Editing a minibinder against a bacterial TFIIB-type zinc ribbon-containing protein

This site on a bacterial TFIIB-type zinc ribbon-containing protein combines an exposed strand edge, charged loops and a long helix with many nonpolar side chains. The problem for the 88-residue minibinder is to cover the greasy surface without stranding the polar groups around it. All complexes here are computer models, and the binding outcomes are predictions drawn from them, not measurements.

Target sequence: MNNELTIEISIPTDDEGYVLLQCEHCGTFFKTTPSDLKDDGILHVFCPSCGLTSDNYITDDVLELAMKKIKNTENDMVYDVLKGIERHNKSGVLTFKAGKRPKHESEDPIRSGIDAMEICTFLCCKRTAKIKPLLKMTGAYCPFCGVKNYEIE

Starting binder: RKKRTWEEKAQENLLKFLQDEVEKTGKEWAEELLKKIGGGKESDEEIRAILAELVAQAIIIVAEDPPPDDDKELKFVFRFRDEKVKLN

The predicted pose of the binder on its target:
């Protein structure tokens, strides 16, 4: 098996091509496109509500899925080591048994849900993001420029 | 020093978080196994040393570059290092 030690964490887009992010500082949810997040020119992403930058916009459910995937693989690796120890203890001098292989926890894929956010175009850079309507009405920071925009299409 | 994109920094932060958790879980496994092997002193010390070493080797993960160019998802890829964790 070529990739049995490989773990992939996939965050899907919604029907309009946006992925969900959450600010670690203020808890606000917003969405951006994967293309913008992968852009070589995007070094910082700013929260549209508080304006702070973060290197961590991963939502809790994505983190939980990542943890399940890691733990399932780690448990398999540890079990295989323990089973190897059991086989080498052929004379029975040591009372060691590997036990039962642990069952995997469910690794349900992250699914895009319904949201009440609106696509906004920021005048400073012409890039788009999804934000909640109230934030759009009161002014929002551009996730890519970090400047507050009071007029957002 | 080389500037890194937001995606690269996000992957590194996620890697650090996951590695910290793997190390914690690995230490809990080792401690639990050492309790089960019991209080014998001669053979138990050799088994404890082997288990501690194997757990330490098994808890290292590294980041990999994801497949290029998919606008339908944001993907992060990690892999456990395939060290030789086998008994001689």
């Amino acid at each position: 098996m070529n990739n049995e030690l490989t773990i992939e964490i996939s965050i899907p887009t919604d029907d309009e091509g946006y992925v969900l992010l959450q600010c670690e500082h203020c808890g606000t949810f917003f969405k951006t496109t994967p293309s913008d997040l992968k852009d070589d020119g995007i070094l910082h992403v700013f929260c549209p509500s508080c304006g702070l930058t973060s290197d961590n916009y991963i939502t809790d459910d994505v983190l939980e899925l990542a943890m399940k995937k890691i733990k399932n693989t780690e448990n398999d690796m540890v079990y295989d080591v323990l089973k190897g120890i059991e086989r080498h203890n052929k004379s029975g001098v040591l009372t060691f048994k590997a036990g039962k292989r642990p069952k995997h926890e469910s690794e349900d894929p992250i699914r895009s849900g319904i949201d009440a956010m609106e696509i906004c175009t920021f005048l400073c850079c012409k890039r788009t993001a999804k934000i909640k309507p109230l934030l759009k009405m009161t002014g929002a920071y551009c996730p890519f420029c970090g400047v507050k925009n009071y007029e957002i299409e | 020093r080389k500037k890194r994109t937001w995606e690269e920094k996000a992957q590194e932060n996620l890697l650090k978080f996951l590695q910290d958790e793997v190390e914690k879980t690995g230490k809990e496994w080792a401690e639990e196994l050492l309790k089960k092997i019991g209080g014998g002193k001669e053979s138990d010390e050799e088994i404890r040393a082997i288990l501690a070493e194997l757990v330490a080797q098994a808890i290292i993960i590294v980041a990999e570059d994801p497949p290029p160019d998919d606008d339908k998802e944001l993907k992060f890829v990690f892999r456990f290092r395939d060290e030789k964790v086998k008994l001689n």

Edits are always in the binder. Each variant is made from, and compared with, the parent sequence, meaning the best design so far.

Variant 1. W6F+A10Q+I37V+R81K. W6 lies against target L37, I42, H44, V45 and Y57, and I37 against target F96; A10 and R81 only graze the target. Relative to the parent sequence, these edits seem to favor complex formation in the model. F6 keeps L37, V45 and Y57 and adds target L21, while V37 and K81 make no lasting contact. Q10 hydrogen-bonds to the backbone of target D55 and Y57 and meets I58. Its amide plausibly satisfies polar groups that alanine cannot, though no edit is isolated. All four carry forward.

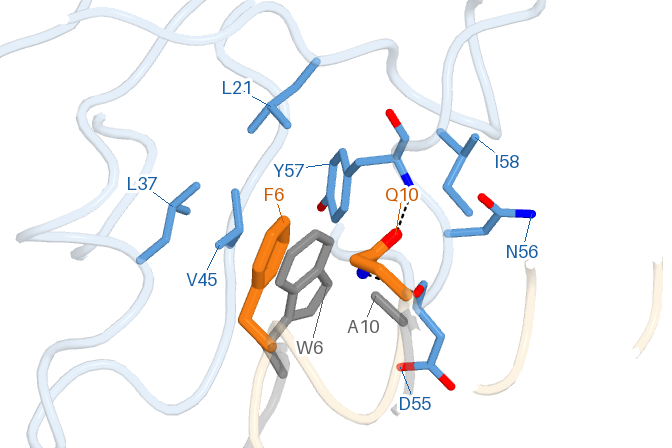
W6F+A10Q near target L21, L37, V45, D55 and Y57, with old side chains gray, new ones orange and target residues blue. The close-ups each come from a single predicted structure, whose polar contacts are dashed; some don't hold up in repeat predictions, and the text doesn't count them.

Variant 2. K72E+K75L. Loop residue K72 pairs its backbone with target T13, and K75, on the second strand, forms a salt bridge with target E8. Predicted binding comes out far weaker than for the parent sequence. E72 keeps the backbone pairing, L75 rests on target S10, and the binder shifts position. Removing positive charge opposite an acidic side chain is a likely cost.

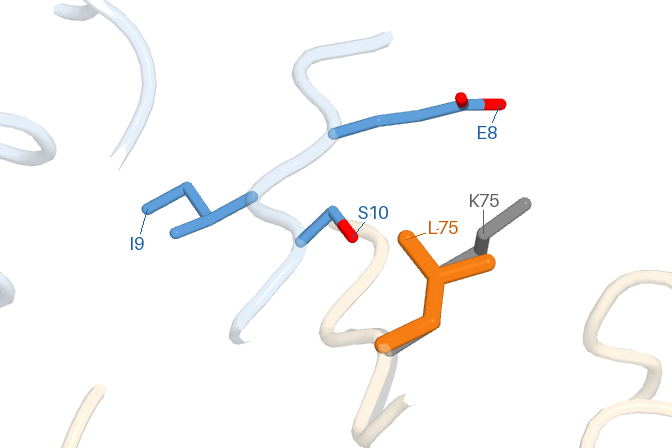
K75L beside target E8, I9 and S10.

Variant 3. G26L+F80M. The G26 backbone hydrogen-bonds to target E74. F80, on the second strand, sits between target strand residues L5 and I7 and helix residues I70, T73, E74 and M77. Under these edits, modelled binding is better. L26 only brushes E74, while M80 retains the helix contacts and backbone pairing with L5. Binder E28 gains a salt bridge to target K71. Flexible methionine may fit this groove more comfortably, but either edit could be responsible. Both join the parent sequence.

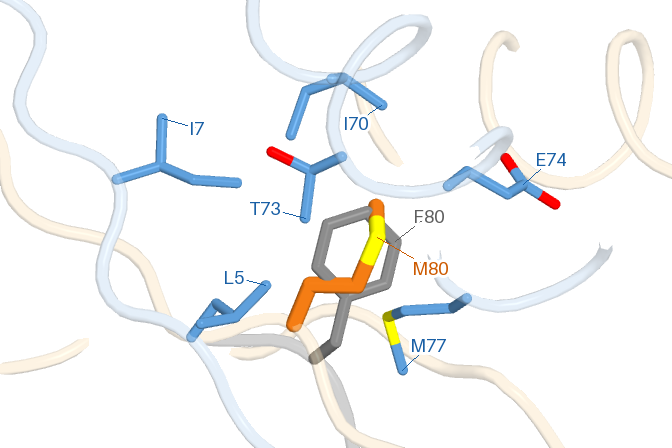
F80M among target L5, I7, I70, T73, E74 and M77.

Variant 4. W29T+M80L. W29, on the first helix, hydrogen-bonds to target N75 and covers target V78, Y79, L82 and P102; M80 lies along the target helix. The binder is expected to bind less tightly. T29 scarcely reaches the target, and L80 gains target I7 but loses E74 and M77. Threonine is probably too small to replace the indole, and branched leucine may add to the loss.

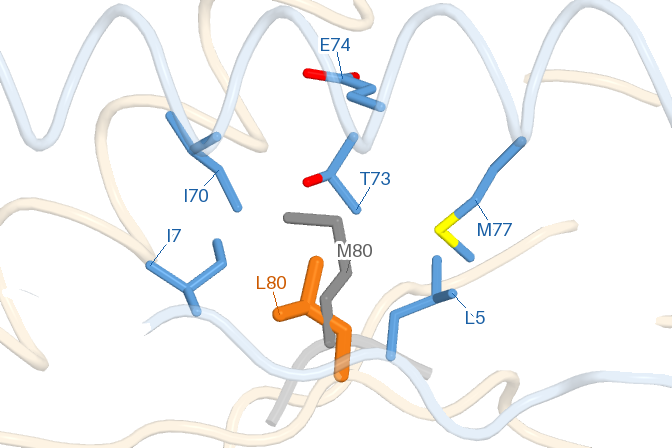
M80L among target I7, I70, T73, E74 and M77.

Variant 5. T25R+W29S+I50E+D69W. T25 touches target E74, W29 the patch around target V78, and I50 target I85 and F96; D69 pairs with target K38. Predicted binding weakens. S29 and E50 lose steady contact. R25 forms a salt bridge with E74 but approaches positively charged target K71, and W69 trades a salt bridge for packing against target S35 and K38. Lost nonpolar coverage likely outweighs the additions.

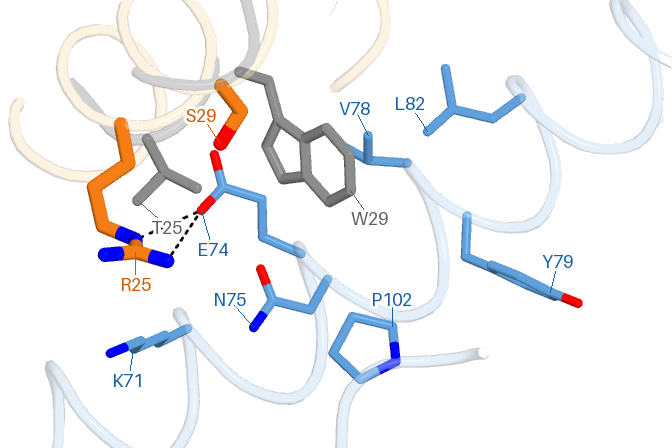
W29S+T25R near target K71, E74, N75, V78 and Y79.

Variant 6. I61M+K72E. I61, on the first strand, touches target I70, and the K72 backbone bonds to target T13. Relative to the parent sequence, the pair seems to disfavor complex formation in the model. M61 still meets I70, but E72 loses the T13 bonds and binder E73 loses its bond to target S10. Another negative charge may unsettle this already acidic binder loop, although E72 keeps its pairing in variant 2.

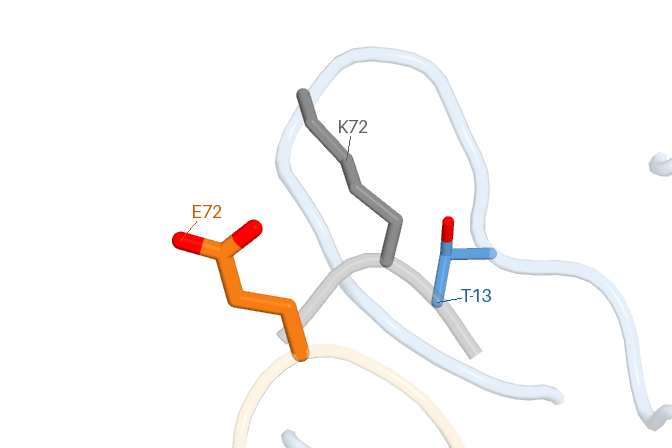
K72E beside target T13.

Variant 7. D82M+E83N. D82 ends the second strand, hydrogen-bonding to target N3 and touching target M77; E83 grazes target N2. Computed binding comes out about equal to that of the parent sequence. M82 keeps the backbone pairing and adds target V78 and V81, while N83 has no stable partner. New nonpolar contact may simply offset the lost side-chain hydrogen bond. Neither edit is kept.

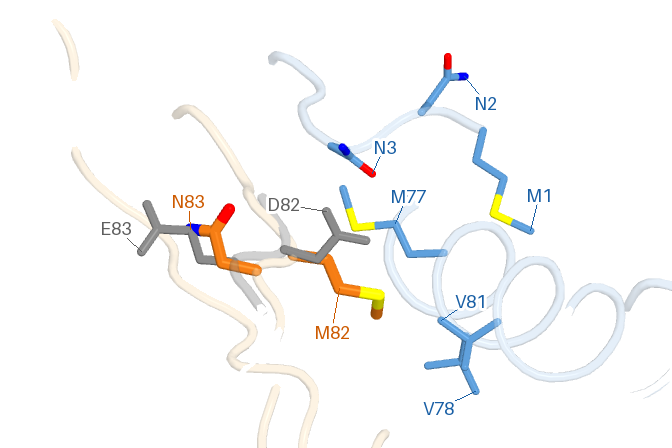
D82M+E83N near target N2, N3, M77, V78 and V81.

Variant 8. N13K+L14Y+L33K+E83P. On the first helix, N13 bonds to the target D55 backbone, L14 touches target I58 and L33 touches target F96; E83 is peripheral. Under these edits, predicted binding is far worse. The binder cannot be placed reliably, so no new contacts can be read. Crowding by tyrosine and a charge beside F96 are possible causes.

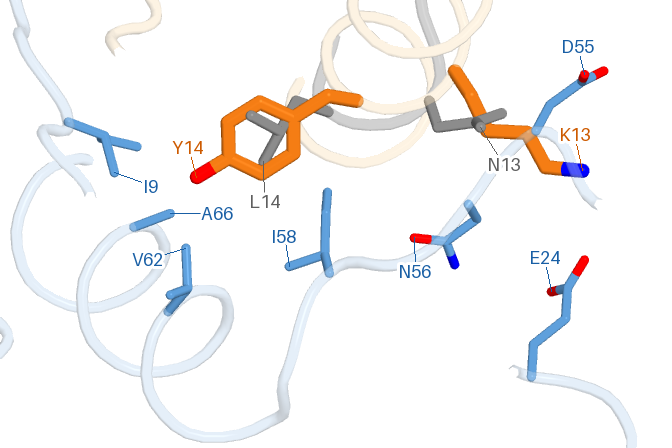
L14Y+N13K with target I9, D55, N56, I58 and A66.

Variant 9. I50V+R79L+M80Y+K84V. I50 spans target I85 and F96, R79 forms a salt bridge with target E4, M80 lines the target helix, and K84 skims the target's N-terminus. The binder is expected to bind less tightly. V50 loses F96, L79 loses the salt bridge and V84 makes no steady contact. Y80 hydrogen-bonds to target E74 but leaves I70. The new bond apparently cannot repay these losses.

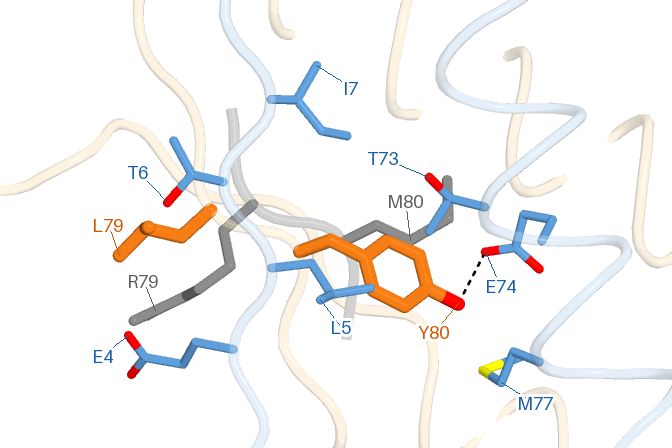
M80Y+R79L near target E4, L5, T73, E74 and M77.

Variant 10. F6M+E7Q+L33R+K36R. F6 occupies the pocket of target L21, L37, V45 and Y57, E7 touches target K38, L33 touches target F96, and K36 has no steady partner. Modelled binding weakens. M6 gains target H44 but loses L21, Q7 stays on K38, and neither arginine engages. Losing the ring at 6 or the nonpolar contact at 33 could explain this.

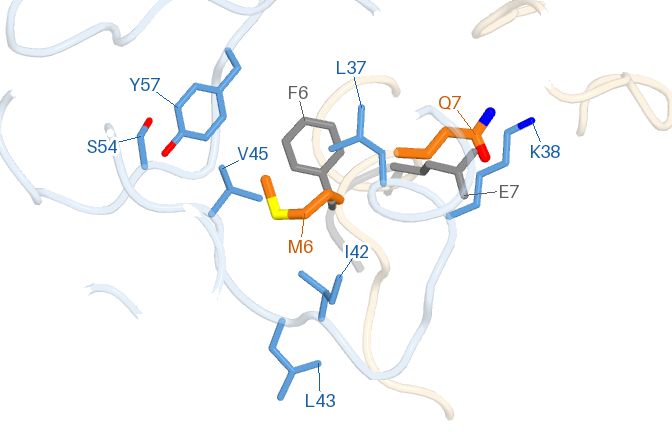
F6M+E7Q near target L37, K38, V45 and Y57.

Variant 11. F6W+L33Y+E46M+K75L. F6 fills its pocket, L33 meets target F96, E46 on the second helix bonds to the backbone of target T95 and F96, and K75 pairs with target E8. Relative to the parent sequence, the set is predicted to disfavor complex formation. W6 adds target I42 and H44, and Y33 bonds to the target A98 backbone. M46 and L75 still touch the target but give up their polar interactions, which may cost more than the larger rings supply.

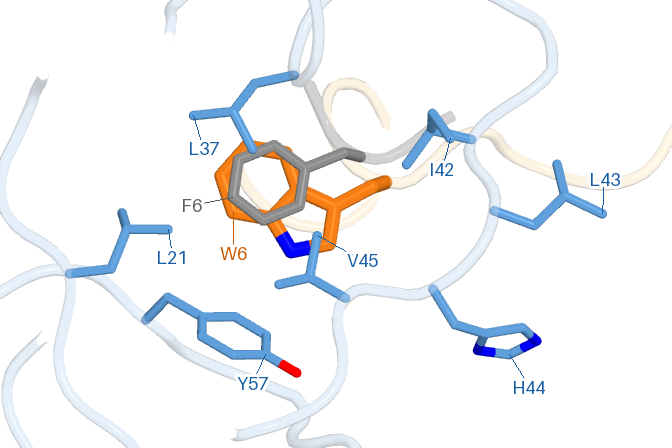
F6W among target L21, L37, I42, H44, V45 and Y57.

Variant 12. S43I+K75L. Loop residue S43 has no regular contact, and K75 pairs with target E8. Predicted binding comes out weaker than for the parent sequence. I43 reaches target L94, and L75 lies on target S10. Every variant containing K75L fares worse, which points to the salt bridge, although that edit never appears alone.

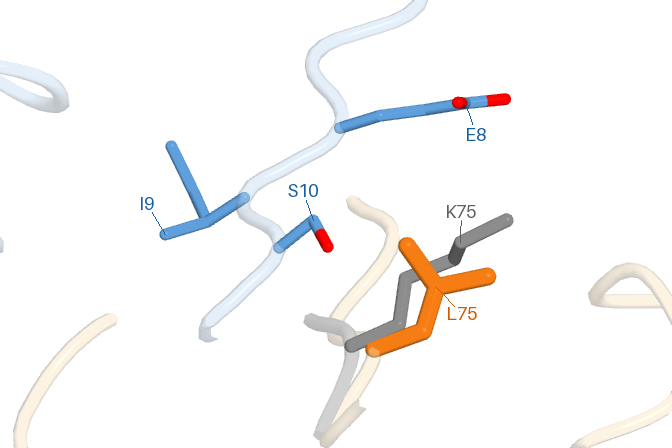
K75L opposite target E8, I9 and S10.

Variant 13. L33Q+Q57N. L33 contacts target F96, and Q57, on the second helix, contacts target V81. Under these edits, computed binding is far worse. N57 still reaches V81, but Q33 almost leaves F96, and binder W29 loses its hydrogen bond to target N75. A polar residue at 33 may loosen this nonpolar cluster, though the contacts hardly explain so large a drop.

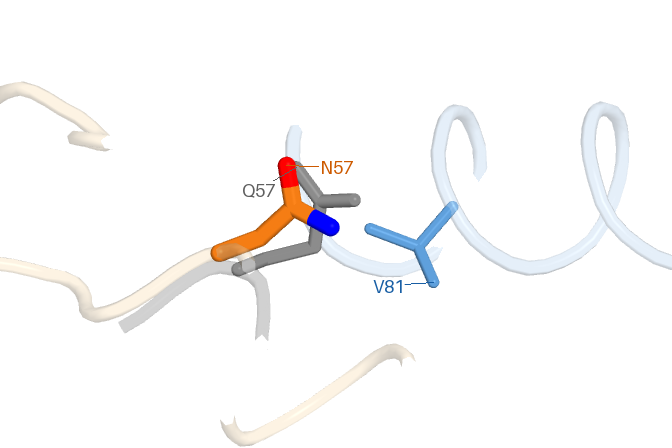
Q57N beside target V81.

Variant 14. L14F+E53D+Q57L+I59V. The old residues touch target I58, I85, V81 and M77, respectively. The binder is expected to bind much less tightly. F14 leaves I58 for target I9, L63 and A66; the others keep their partners, and L57 adds target V78. Binder Q10 loses its bond to target D55, and binder N13 its contact with target N56, suggesting that the bulkier ring displaces the first helix.

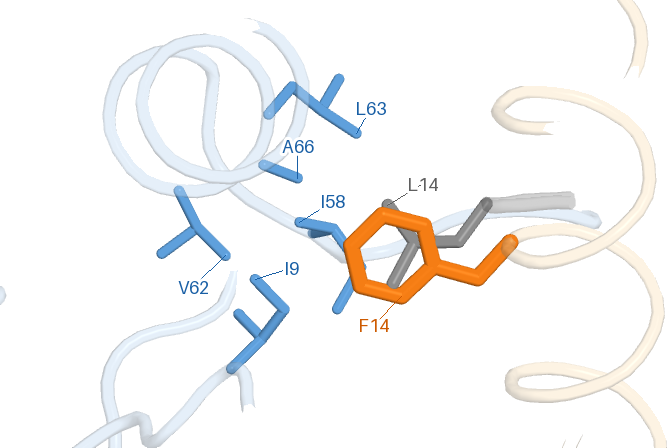
L14F among target I9, I58, V62, L63 and A66.

Variant 15. L18Q+E64D. L18, on the first helix, sits against target A66 and I70, while loop residue E64 just brushes target T6. Predicted binding weakens sharply, and no dependable arrangement of the complex emerges. An amide on a nonpolar helix face is the likelier cause, but there are no contacts to confirm it.

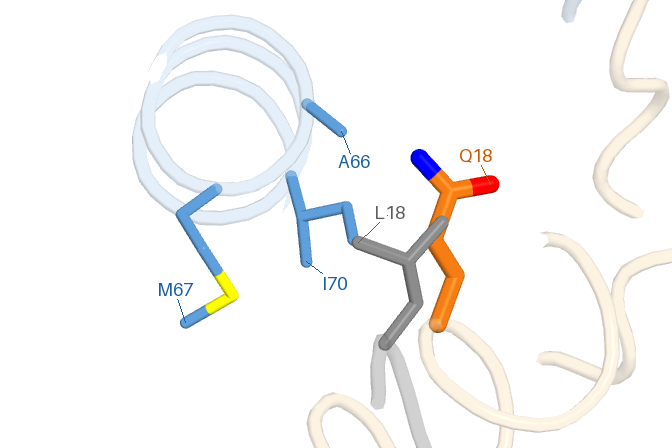
L18Q with target A66, M67 and I70.

Variant 16. L18I+E53H. L18 covers target A66 and I70, and E53 leans on target I85. Relative to the parent sequence, these edits seem to strongly disfavor complex formation in the model. I18 keeps only I70, and H53 disengages. Position 18 may need leucine's shape as well as its greasiness, though the edit at 53 could share the blame.

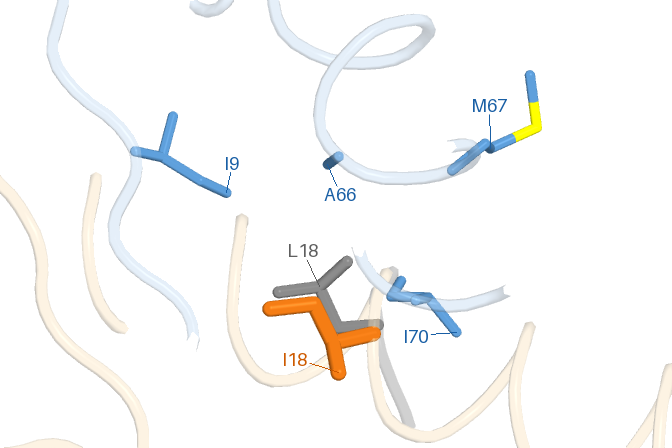
L18I near target I9, A66, M67 and I70.

Variant 17. W29S+E46M. W29 covers the patch around target N75 and V78, and E46 bonds to the backbone of target T95 and F96. Modelled binding comes out weaker than for the parent sequence. S29 makes only glancing contact, and M46 rests on target N89 and L94. The uncovered patch and the missing hydrogen bonds are both plausible costs.

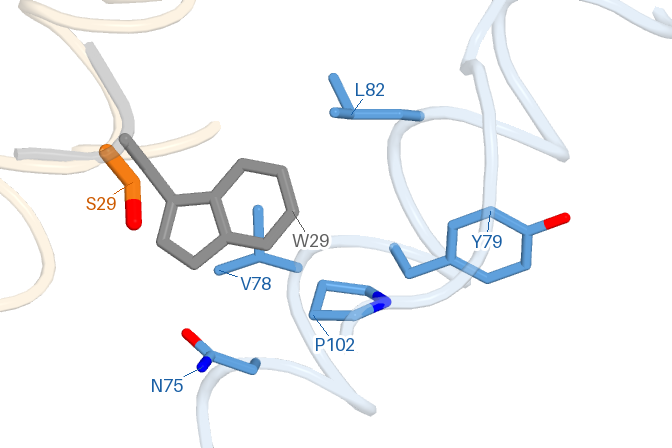
W29S near target N75, V78, Y79, L82 and P102.

Variant 18. E21M+W29L+I59Y+D71K. E21 touches target M67, W29 its usual patch, and I59 target M77; D71 grazes target T13, P34 and S35. Under these edits, predicted binding is worse. M21 and Y59 keep their partners, and binder K71 pairs its backbone with S35. L29 reaches target E74, N75 and V78 but not Y79, L82 or P102. Leucine probably cannot replace the indole's breadth and hydrogen bond.

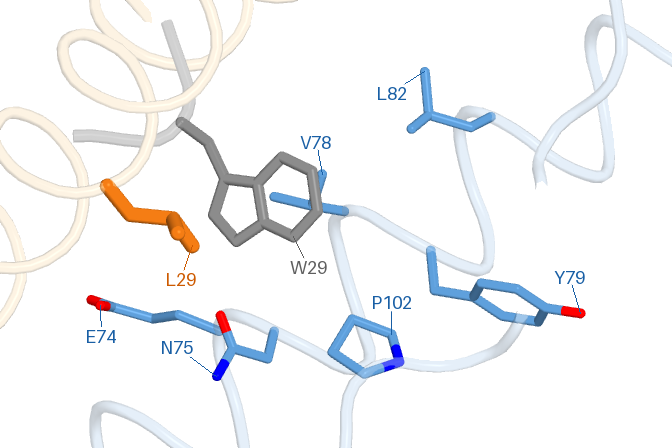
W29L near target E74, N75, V78, Y79, L82 and P102.

The best design is variant 3, which carries W6F+A10Q+G26L+I37V+F80M+R81K. It is predicted to bind far better than the starting binder, and its interface is modelled with confidence.

Final binder: RKKRTFEEKQQENLLKFLQDEVEKTLKEWAEELLKKVGGGKESDEEIRAILAELVAQAIIIVAEDPPPDDDKELKFVFRMKDEKVKLN

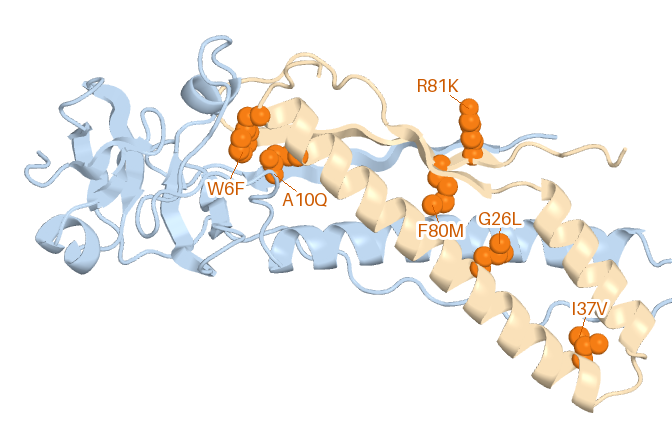
The final complex, with the target pale blue, the binder pale orange and side chains that differ from the start as orange spheres.

The predictions favor a binder that pairs its backbone, from residues 72 to 82, with the target's N-terminal strand, placing positive K75 and R79 opposite target E8 and E4. At 80, beside the target helix, they lean toward flexible methionine. On the binder's first helix they favor phenylalanine at 6 for the pocket around target V45, glutamine at 10 for the loop backbone, leucines at 14, 18 and 33, and tryptophan at 29 for the broad patch around target V78. On the second helix, E46 supplies hydrogen bonds to the target backbone, and I50 covers target I85 and F96.

Because the edits come in groups, these single-position preferences remain inferences. The predictions argue against shrinking residue 29, placing polar or charged side chains at 18, 33 or 50, reshaping the leucines at 14 and 18, and removing the positive charges at 72 and 75. Extra nonpolar contact at the rim, as at 43 or 82, brings no predicted gain in variants that also surrender a polar interaction.